# Shaping an antibody interface against Rof

An aspartate stood out in the modelled binding site on Rof, a transcriptional antiterminator from Piscirickettsiaceae: it formed salt bridges with both chains of an antibody Fv. All structures and changes in binding described here came from prediction, and none was measured.

Target sequence: MPIACSLYDQIEIAIMRQTLVRLRFDADQPDYCGRLRDVFAQNGQEFVITQAGDTLSLQSLSAIERINPLPSEPDKGLG

Starting antibody: VH: EVQLVQSGPELKKPGASVKVSCKASGYGFPVRVTNWVRQAPGQGLEWMGWINTYTGEPTYADDFKGRFVFSLDTSVSTAYLQISSLKAEDTAVYYCERRYGTSNWGQGTLVTVSS VL: DIQVTQSPSSLSASVGDRVTITCITSTDIINNLNWYQQKPGKVPKLLISGASYLQPGVPSRFSGSGSGTDFTLTISSLQPEDVATYYCLQKWGTENTFGQGTKVEIK

Predicted structure:
Amino acid sequence: MPIACSLYDQIEIAIMRQTLVRLRFDADQPDYCGRLRDVFAQNGQEFVITQAGDTLSLQSLSAIERINPLPSEPDKGLG
Amino acid sequence: EVQLVQSGPELKKPGASVKVSCKASGYGFPVRVTNWVRQAPGQGLEWMGWINTYTGEPTYADDFKGRFVFSLDTSVSTAYLQISSLKAEDTAVYYCERRYGTSNWGQGTLVTVSS
Amino acid sequence: DIQVTQSPSSLSASVGDRVTITCITSTDIINNLNWYQQKPGKVPKLLISGASYLQPGVPSRFSGSGSGTDFTLTISSLQPEDVATYYCLQKWGTENTFGQGTKVEIK
Repeated sequence: MPIACSLYDQIEIAIMRQTLVRLRFDADQPDYCGRLRDVFAQNGQEFVITQAGDTLSLQSLSAIERINPLPSEPDKGLG
Repeated sequence: EVQLVQSGPELKKPGASVKVSCKASGYGFPVRVTNWVRQAPGQGLEWMGWINTYTGEPTYADDFKGRFVFSLDTSVSTAYLQISSLKAEDTAVYYCERRYGTSNWGQGTLVTVSS
Repeated sequence: DIQVTQSPSSLSASVGDRVTITCITSTDIINNLNWYQQKPGKVPKLLISGASYLQPGVPSRFSGSGSGTDFTLTISSLQPEDVATYYCLQKWGTENTFGQGTKVEIK
């Protein structure tokens, strides 16, 4: 079940720019806060690989928000 | 359901090499990451890094940059950990792990390095 | 490198006692902390993800709390089957770091 094109585009931009994001989900899936390493599709569904090596389903993704870098971490994004 | 099946125990001499395998068996789920974790006898868990099982790109923890090499053979759904120039302190159980929703662990591979 | 300090290293408690285990990280990791249980001779098992999300099939006496740098695993009423070593894992950035572990025993 593919996510909306606008959300997918935001995911790709966040990966490319290494943006610190919050991913919000509609289902029993906790918010993810952090950077994303990659996005991929398999069997008609979309997933992300987090920088820490977790695979998260985007099936219930409802929002992506940019958050400011934490005080103890350098900003790696271009935005 | 996916199970991670690791190769059997190894007994090695210092200076040798070992290659541990981790094969996904059964129905796969959409995971492109295999983590490696070490546990020396009586000791805690140490994260060693992970490999992207689609691209083969590894990420190593600082303490494991060097003699430890992650690789894969996608044709047989298998990830490998190779340890060269084995030392006595490499004696440990080596686990593979995949994370999707939860955490799925292989059964572990005991590598014993003894003179 | 992100340092993780887990305490205590071991504890001994009676059945029914409330047990708390803490992990402190050297940098703010928001909620990127997992708790694992490893019973003797077994592979590790994920109990809690995202600091506070109890995994399916884990007894409700287990709970996780905290955010930022200070995290706690609580067992509200210790049971004999809870004898294990418990580990936290921080998952910030490209690094994962286990705490040193807390061995829990029954008196």

Residues are numbered sequentially along each chain, without an antibody numbering scheme. The aspartate was Rof Asp54, and its partners were heavy-chain Arg99 and light-chain Lys91, each in its chain's third binding loop (CDR-H3 and CDR-L3). Every trial began from the best design so far and was compared with it.

## Trial 1: Light-chain G93D

Light-chain Gly93, in CDR-L3, shared a backbone-to-backbone hydrogen bond with Rof Ala52. Substituting aspartate left predicted binding about the same, so glycine stayed. Asp93 only grazed Rof Gln51 and Ala52, while light-chain Tyr53 gained contact with Rof Asp28 and light-chain Trp92 with Rof Gly34. These gains may have offset the lost bond.

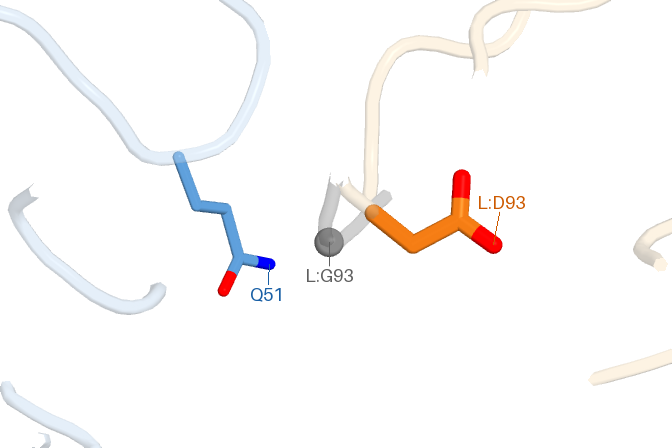
Light-chain G93D, with the old residue in gray, the new side chain in orange and Rof Gln51 in blue. Throughout, dashed lines are the polar contacts of just the one model drawn; a bond that most other predictions lack is treated as absent in the text.

## Trial 2: Light-chain K91R

Arginine replaced light-chain Lys91, which lay against Rof Asp54 in a salt bridge. The variant came out far behind in the prediction and was dropped. Arg91 kept the bridge but rested against Rof Ala52 instead. Positive charge alone was apparently insufficient, perhaps because arginine's broader tip fitted this space poorly.

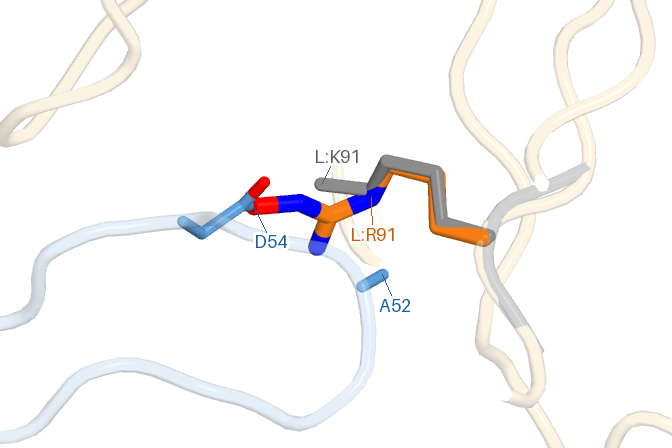
Light-chain K91R beside Rof Ala52 and Asp54.

## Trial 3: Heavy-chain R32S

Heavy-chain Arg32, in CDR-H1, leaned on Rof Phe40. Shortening it to serine was predicted to weaken binding, and arginine remained. Ser32 hardly reached Rof Phe40 or Thr55. Heavy-chain Val31 picked up Rof Phe40 and Gln42, but heavy-chain Pro30 lost Rof Gln42 and Phe47. Arginine's long side chain probably covered the aromatic ring and helped position the loop.

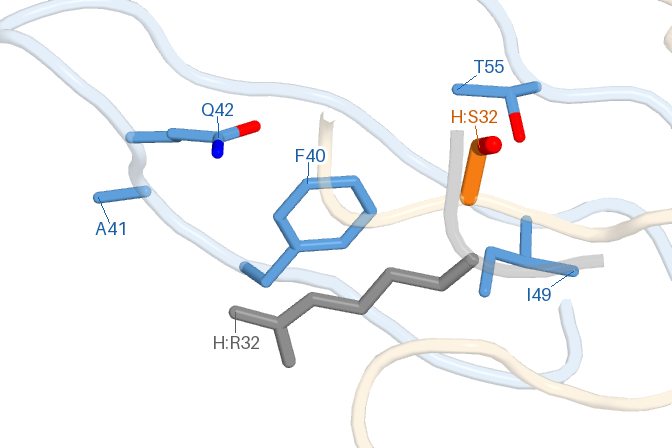
Heavy-chain R32S near Rof Phe40, Gln42 and Thr55.

## Trial 4: Heavy-chain W50Y/light-chain N96M

Heavy-chain Trp50, in CDR-H2, covered Rof Arg37, Ile49 and Gly53, while light-chain Asn96, in CDR-L3, hydrogen-bonded to the backbone of Rof Ala52. Changing them to tyrosine and methionine was predicted to weaken binding greatly, and neither was kept. The complex could not be modelled reliably. A smaller ring or a lost hydrogen bond could have been responsible.

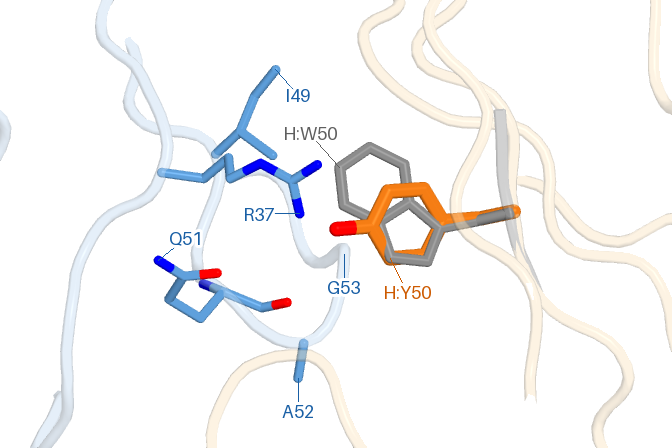
Heavy-chain W50Y laid onto the earlier pose, with Rof Arg37, Ile49 and Gly53.

## Trial 5: Heavy-chain N35H/light-chain N32F

Histidine replaced heavy-chain Asn35, which just brushed Rof Gly53, and phenylalanine replaced light-chain Asn32, a CDR-L1 residue hydrogen-bonded to the backbone of Rof Cys33. The pair fell far behind in the prediction and was discarded. No trustworthy pose emerged. Phenylalanine cannot make asparagine's side-chain hydrogen bond, although crowding by either ring was also plausible.

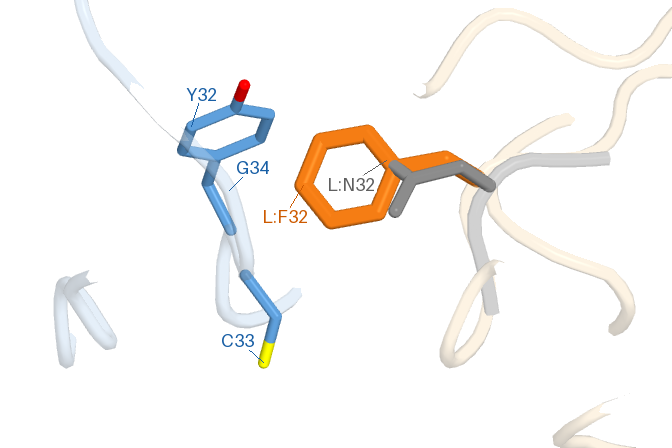
Light-chain N32F overlaid on the earlier pose, with Rof Tyr32, Cys33 and Gly34.

## Trial 6: Heavy-chain P30T

Heavy-chain Pro30, in CDR-H1, sat against Rof Gln42 and Phe47. Threonine here was predicted to weaken binding sharply, so proline stayed. The antibody's placement became uncertain. Proline both restricts the backbone and offers a nonpolar ring, and a more flexible, more polar residue may have sacrificed both advantages.

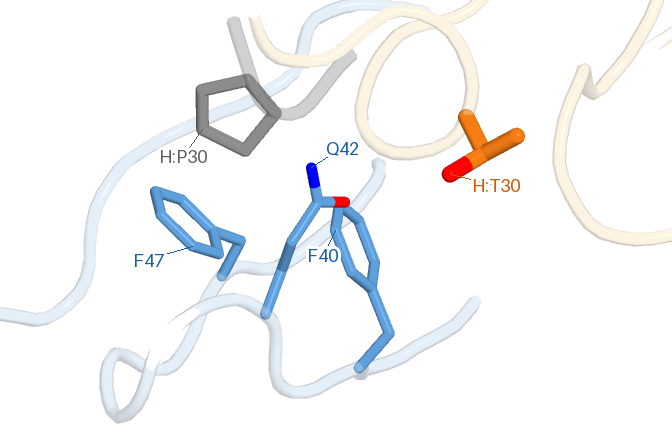
Heavy-chain P30T on the earlier pose, with Rof Phe40, Gln42 and Phe47.

## Trial 7: Light-chain T94I

Light-chain Thr94, which touched Rof Gln51 from CDR-L3, became isoleucine. The two designs came out roughly level in the prediction, and threonine was retained. Ile94 met the same glutamine, suggesting that either branched side chain could supply this contact and that extra hydrophobicity added little.

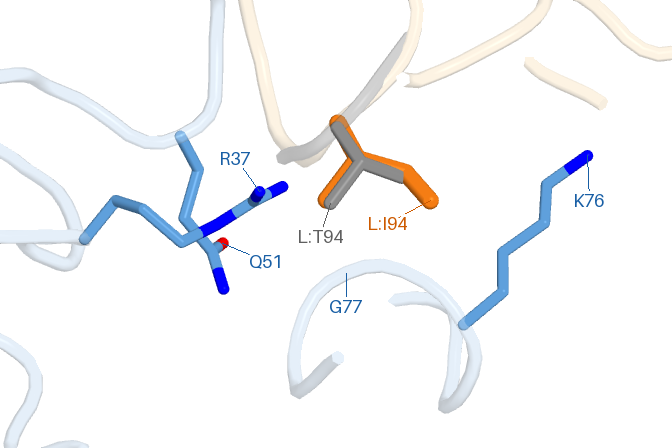
Light-chain T94I near Rof Arg37, Gln51 and Lys76.

## Trial 8: Light-chain N32I/Y53I

Isoleucine replaced both light-chain Asn32, the partner of the Rof Cys33 backbone, and light-chain Tyr53, which rested on Rof Pro30 from CDR-L2. Predicted binding weakened greatly, and the pair was set aside. Without a dependable pose, the cause stayed open: isoleucine offers neither an amide for hydrogen bonding nor a flat ring to lay against proline.

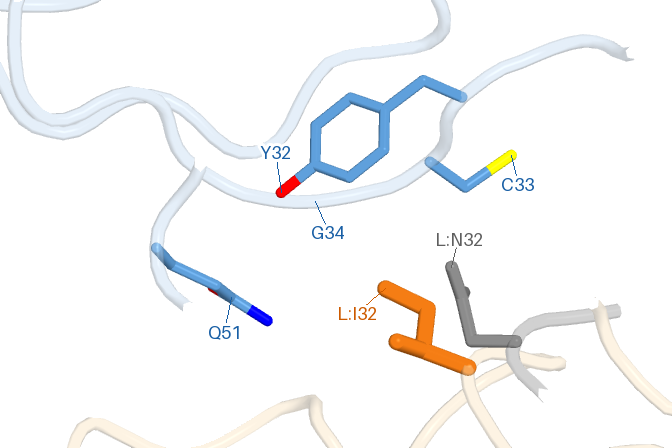
Light-chain N32I near Rof Tyr32, Cys33 and Gly34.

## Trial 9: Heavy-chain Y100P/light-chain N31I

Heavy-chain Tyr100, in CDR-H3, lay across Rof Phe47 and Thr55, whereas light-chain Asn31, in CDR-L1, only skimmed Rof Asp31 and Cys33. With proline and isoleucine in their places, the design came out far behind in the prediction and was abandoned. Its contacts were unresolved. Proline may have removed aromatic packing and distorted the backbone beside heavy-chain Arg99, though its effect was not isolated.

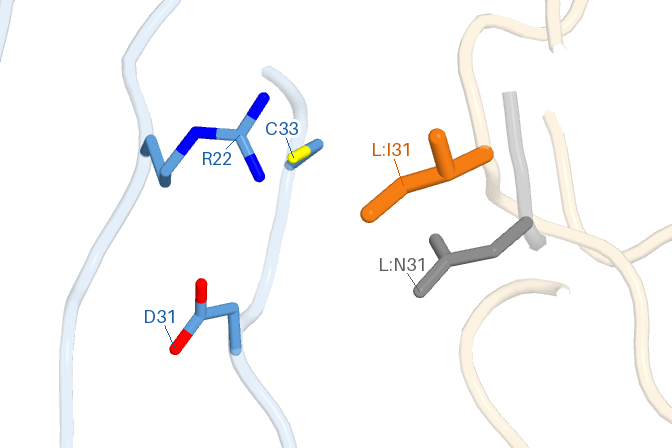
Light-chain N31I near Rof Arg22, Asp31 and Cys33.

## Trial 10: Heavy-chain R32E

This substitution reversed the charge of heavy-chain Arg32, the residue against Rof Phe40. Glutamate was predicted to weaken binding severely and was not kept. No convincing arrangement of the complex was found. Together with the serine result, this suggested a preference for a long, positive side chain, which generally suits an electron-rich aromatic face better than a carboxylate does.

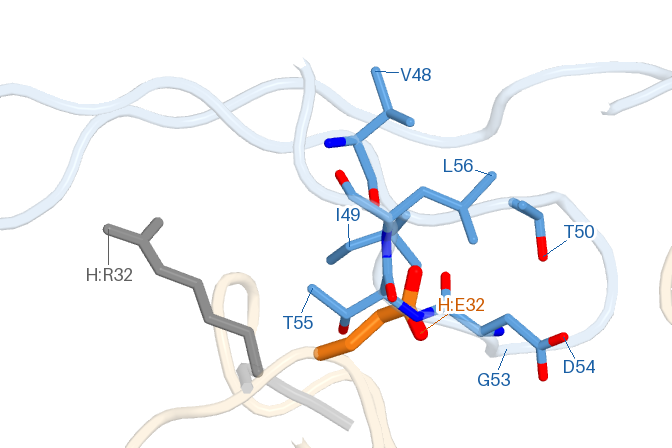
Heavy-chain R32E laid onto the earlier pose, with Rof Ile49, Asp54 and Thr55.

## Trial 11: Heavy-chain V33D/Y100D

Aspartates replaced heavy-chain Val33, which contacted Rof Ile49 and Gly53 from CDR-H1, and heavy-chain Tyr100, over Rof Phe47 and Thr55. The prediction put this variant far behind, and it was dropped. It could not be placed reliably on Rof. Burying charges against largely nonpolar surfaces was probably costly, and nearby Rof Asp54 may have repelled them.

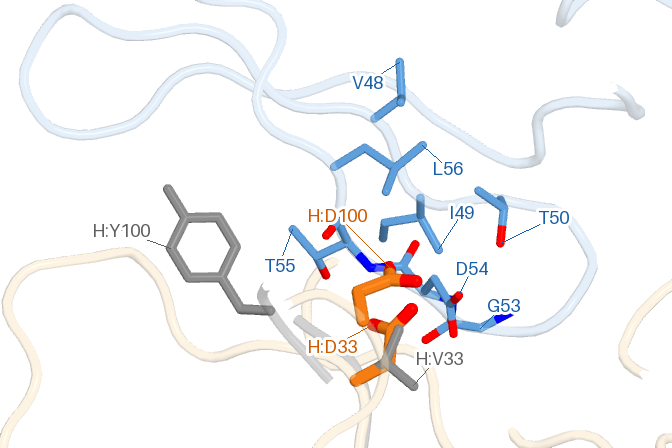
Heavy-chain V33D/Y100D on the earlier pose, with Rof Ile49, Gly53, Asp54 and Thr55.

## Trial 12: Heavy-chain N52K/light-chain K91N

Heavy-chain Asn52, in CDR-H2, made glancing contact with Rof Asp38 and Ile49, and light-chain Lys91 paired with Rof Asp54. Exchanging their residue types was predicted to weaken binding greatly, so both originals remained. The pose was uncertain. Neutral asparagine cannot preserve a salt bridge, a likely cost, but the added lysine could also have interfered.

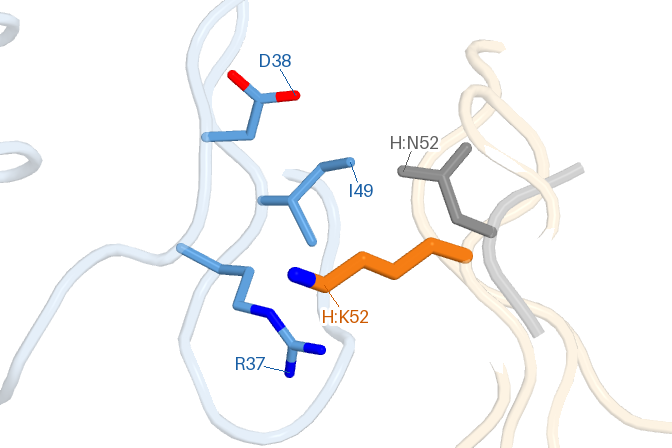
Heavy-chain N52K overlaid on the earlier pose, with Rof Arg37, Asp38 and Ile49.

## Trial 13: Heavy-chain R32F/light-chain Y53L

Phenylalanine replaced heavy-chain Arg32, next to Rof Phe40, and leucine replaced light-chain Tyr53, next to Rof Pro30. The combination finished far behind in the prediction and was discarded. There was no reliable structure to inspect. A ring may have been a poor stand-in for arginine, leucine may have covered the proline less well, or both.

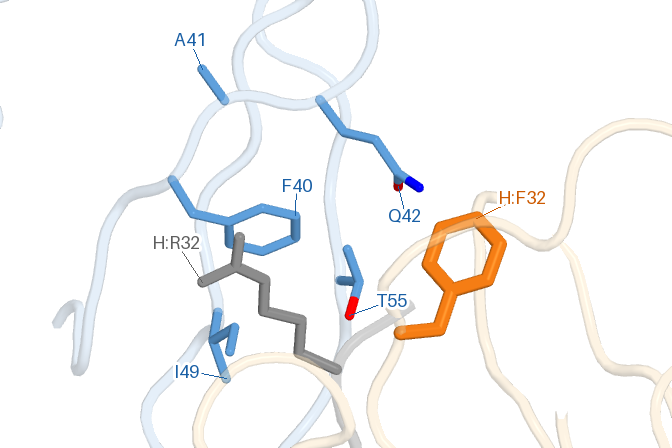
Heavy-chain R32F near Rof Phe40, Ala41 and Gln42.

## Trial 14: Heavy-chain F29S

Heavy-chain Phe29, a bulky CDR-H1 residue that scarcely met Rof Gln42, became serine. The substitution was predicted to strengthen binding and was carried forward. Ser29 hydrogen-bonded to Rof Gln42 through its own backbone, although heavy-chain Pro30 lost contact with that glutamine and heavy-chain Trp50 with Rof Ile49. The benefit was probably indirect, with a smaller side chain letting the loop settle differently.

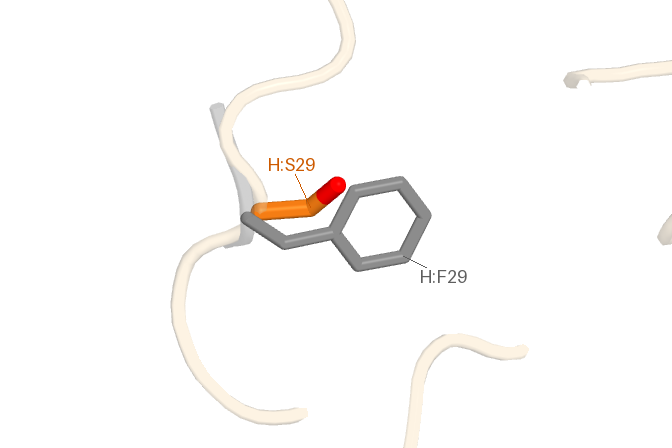
Heavy-chain F29S, with no Rof residue close enough to be drawn.

## Trial 15: Heavy-chain V33I/light-chain E95I

Heavy-chain Val33 rested on Rof Ile49 and Gly53, while light-chain Glu95, in CDR-L3, had no consistent target contact. With isoleucine at both positions, the variant came out ahead in the prediction and became the best design so far.

Heavy-chain Ile33 kept the same partners, and light-chain Ile95 still had none. Light-chain Thr94 traded its packing against Rof Gln51 for a hydrogen bond to Rof Arg37, and light-chain Gly93 lost its backbone bond to Rof Ala52. Fuller nonpolar packing or a shift in CDR-L3 might explain the gain, but neither substitution could be credited alone.

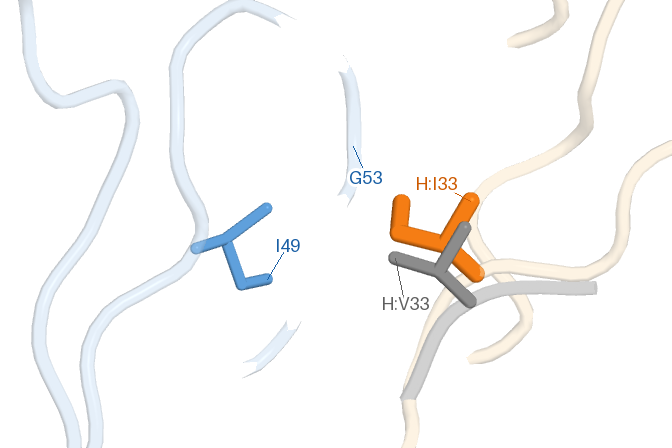
Heavy-chain V33I beside Rof Ile49 and Gly53.

## Trial 16: Heavy-chain G28N/Y100T

Asparagine replaced heavy-chain Gly28, whose CDR-H1 backbone by now hydrogen-bonded to Rof Gln42, and threonine replaced heavy-chain Tyr100, against Rof Phe47 and Thr55. This pair came out behind in the prediction and was not kept.

Asn28 only brushed Rof Gln42 and Asn43, and Thr100 hardly reached Rof Thr55. Heavy-chain Pro30 also lost a contact with Rof Thr55, and light-chain Thr94 its bond to Rof Arg37. Threonine was probably too short to stand in for the ring, while glycine's flexibility may have enabled the backbone bond.

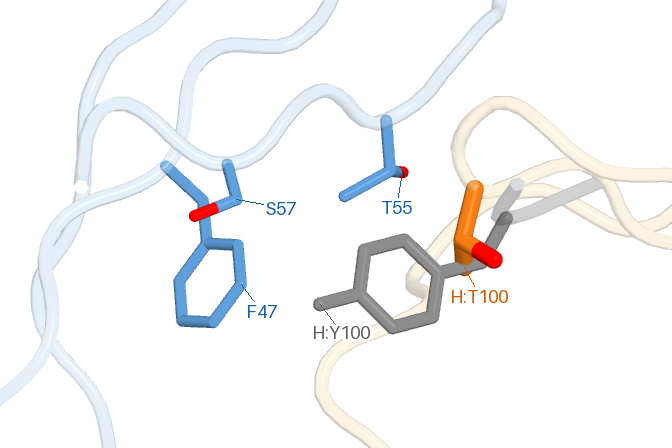
Heavy-chain Y100T near Rof Phe47, Thr55 and Ser57.

## Trial 17: Light-chain G93D/N96L

Light-chain Gly93 now only skimmed Rof Gln51 and Ala52, while light-chain Asn96 still hydrogen-bonded to that alanine's backbone. Substituting aspartate and leucine was predicted to strengthen binding, and both were carried forward.

Asp93 formed a salt bridge with Rof Lys76, and Leu96 nestled against Rof Ala52. Heavy-chain Arg99 gained a hydrogen bond to the Ala52 backbone, perhaps compensating for the missing asparagine, and light-chain Thr94 gained one to Rof Gln51. G93D alone had made little difference in trial 1, when glycine still had a bond to lose. Its value may therefore have depended on its neighbours, or leucine may have supplied the gain.

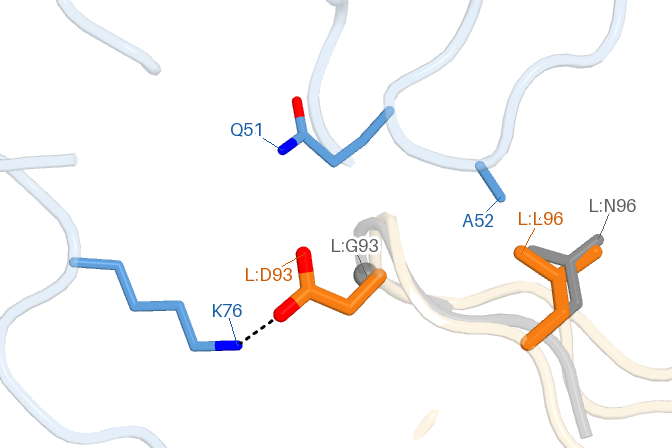
Light-chain G93D/N96L with Rof Gln51, Ala52 and Lys76.

## Trial 18: Heavy-chain Y100R/light-chain Y53N

Heavy-chain Tyr100, on Rof Phe47 and Thr55, became arginine, and light-chain Tyr53, on Rof Pro30, became asparagine. The substitutions were predicted to weaken binding greatly and were dropped. The resulting pose was too uncertain to interpret. Both replaced rings with more polar groups, which probably suited these surfaces poorly, though their separate effects remained unknown.

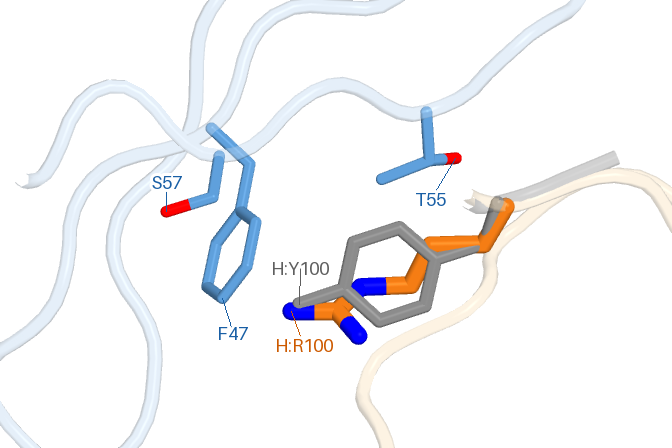
Heavy-chain Y100R near Rof Phe47, Thr55 and Ser57.

## What Rof wants from a binder

The best design overall came from trial 17 and carried heavy-chain F29S/V33I and light-chain G93D/E95I/N96L. It came out far ahead of the starting antibody in the prediction, with a confidently modelled interface.

Final antibody: VH: EVQLVQSGPELKKPGASVKVSCKASGYGSPVRITNWVRQAPGQGLEWMGWINTYTGEPTYADDFKGRFVFSLDTSVSTAYLQISSLKAEDTAVYYCERRYGTSNWGQGTLVTVSS VL: DIQVTQSPSSLSASVGDRVTITCITSTDIINNLNWYQQKPGKVPKLLISGASYLQPGVPSRFSGSGSGTDFTLTISSLQPEDVATYYCLQKWDTILTFGQGTKVEIK

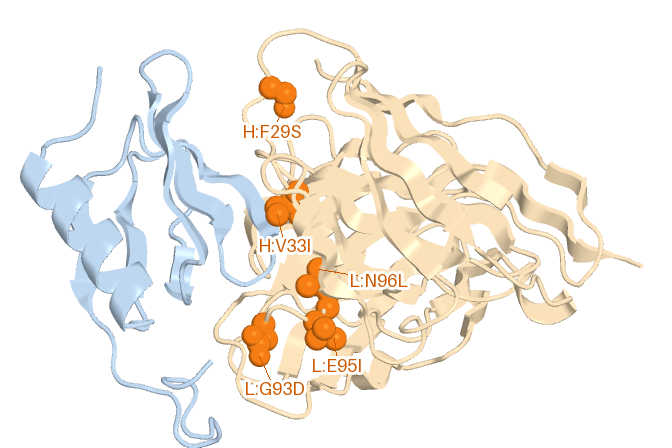
The whole final complex, with Rof in pale blue, the antibody in pale orange and side chains that differ from the start as orange spheres.

The predictions favored keeping heavy-chain Arg99 and light-chain Lys91 around Rof Asp54. On the heavy-chain side, they favored Pro30 and aromatic Tyr100 against Rof Phe47, long, positive Arg32 against Rof Phe40, and a branched nonpolar residue at position 33 over Rof Ile49 and Gly53. Small Ser29 was preferred to phenylalanine.

On the light-chain side, the favored combination placed acidic Asp93 by Rof Lys76 and nonpolar Leu96 by Rof Ala52, with Thr94 hydrogen-bonding to Rof Arg37 and Gln51. Light-chain Trp92 made broad contact but, like heavy-chain Arg99, was never varied. The rings of heavy-chain Trp50 and light-chain Tyr53 and the amide of light-chain Asn32 also appeared worth preserving, although these, like heavy-chain positions 33 and 100, changed only in pairs.

The predictions disfavored replacing heavy-chain Pro30 with threonine, shortening heavy-chain Arg32 or reversing its charge, and combinations that removed contacting rings or put acids against nonpolar patches. Even swapping light-chain Lys91 for arginine was disfavored, suggesting that a side chain at this site had to match in shape as well as charge.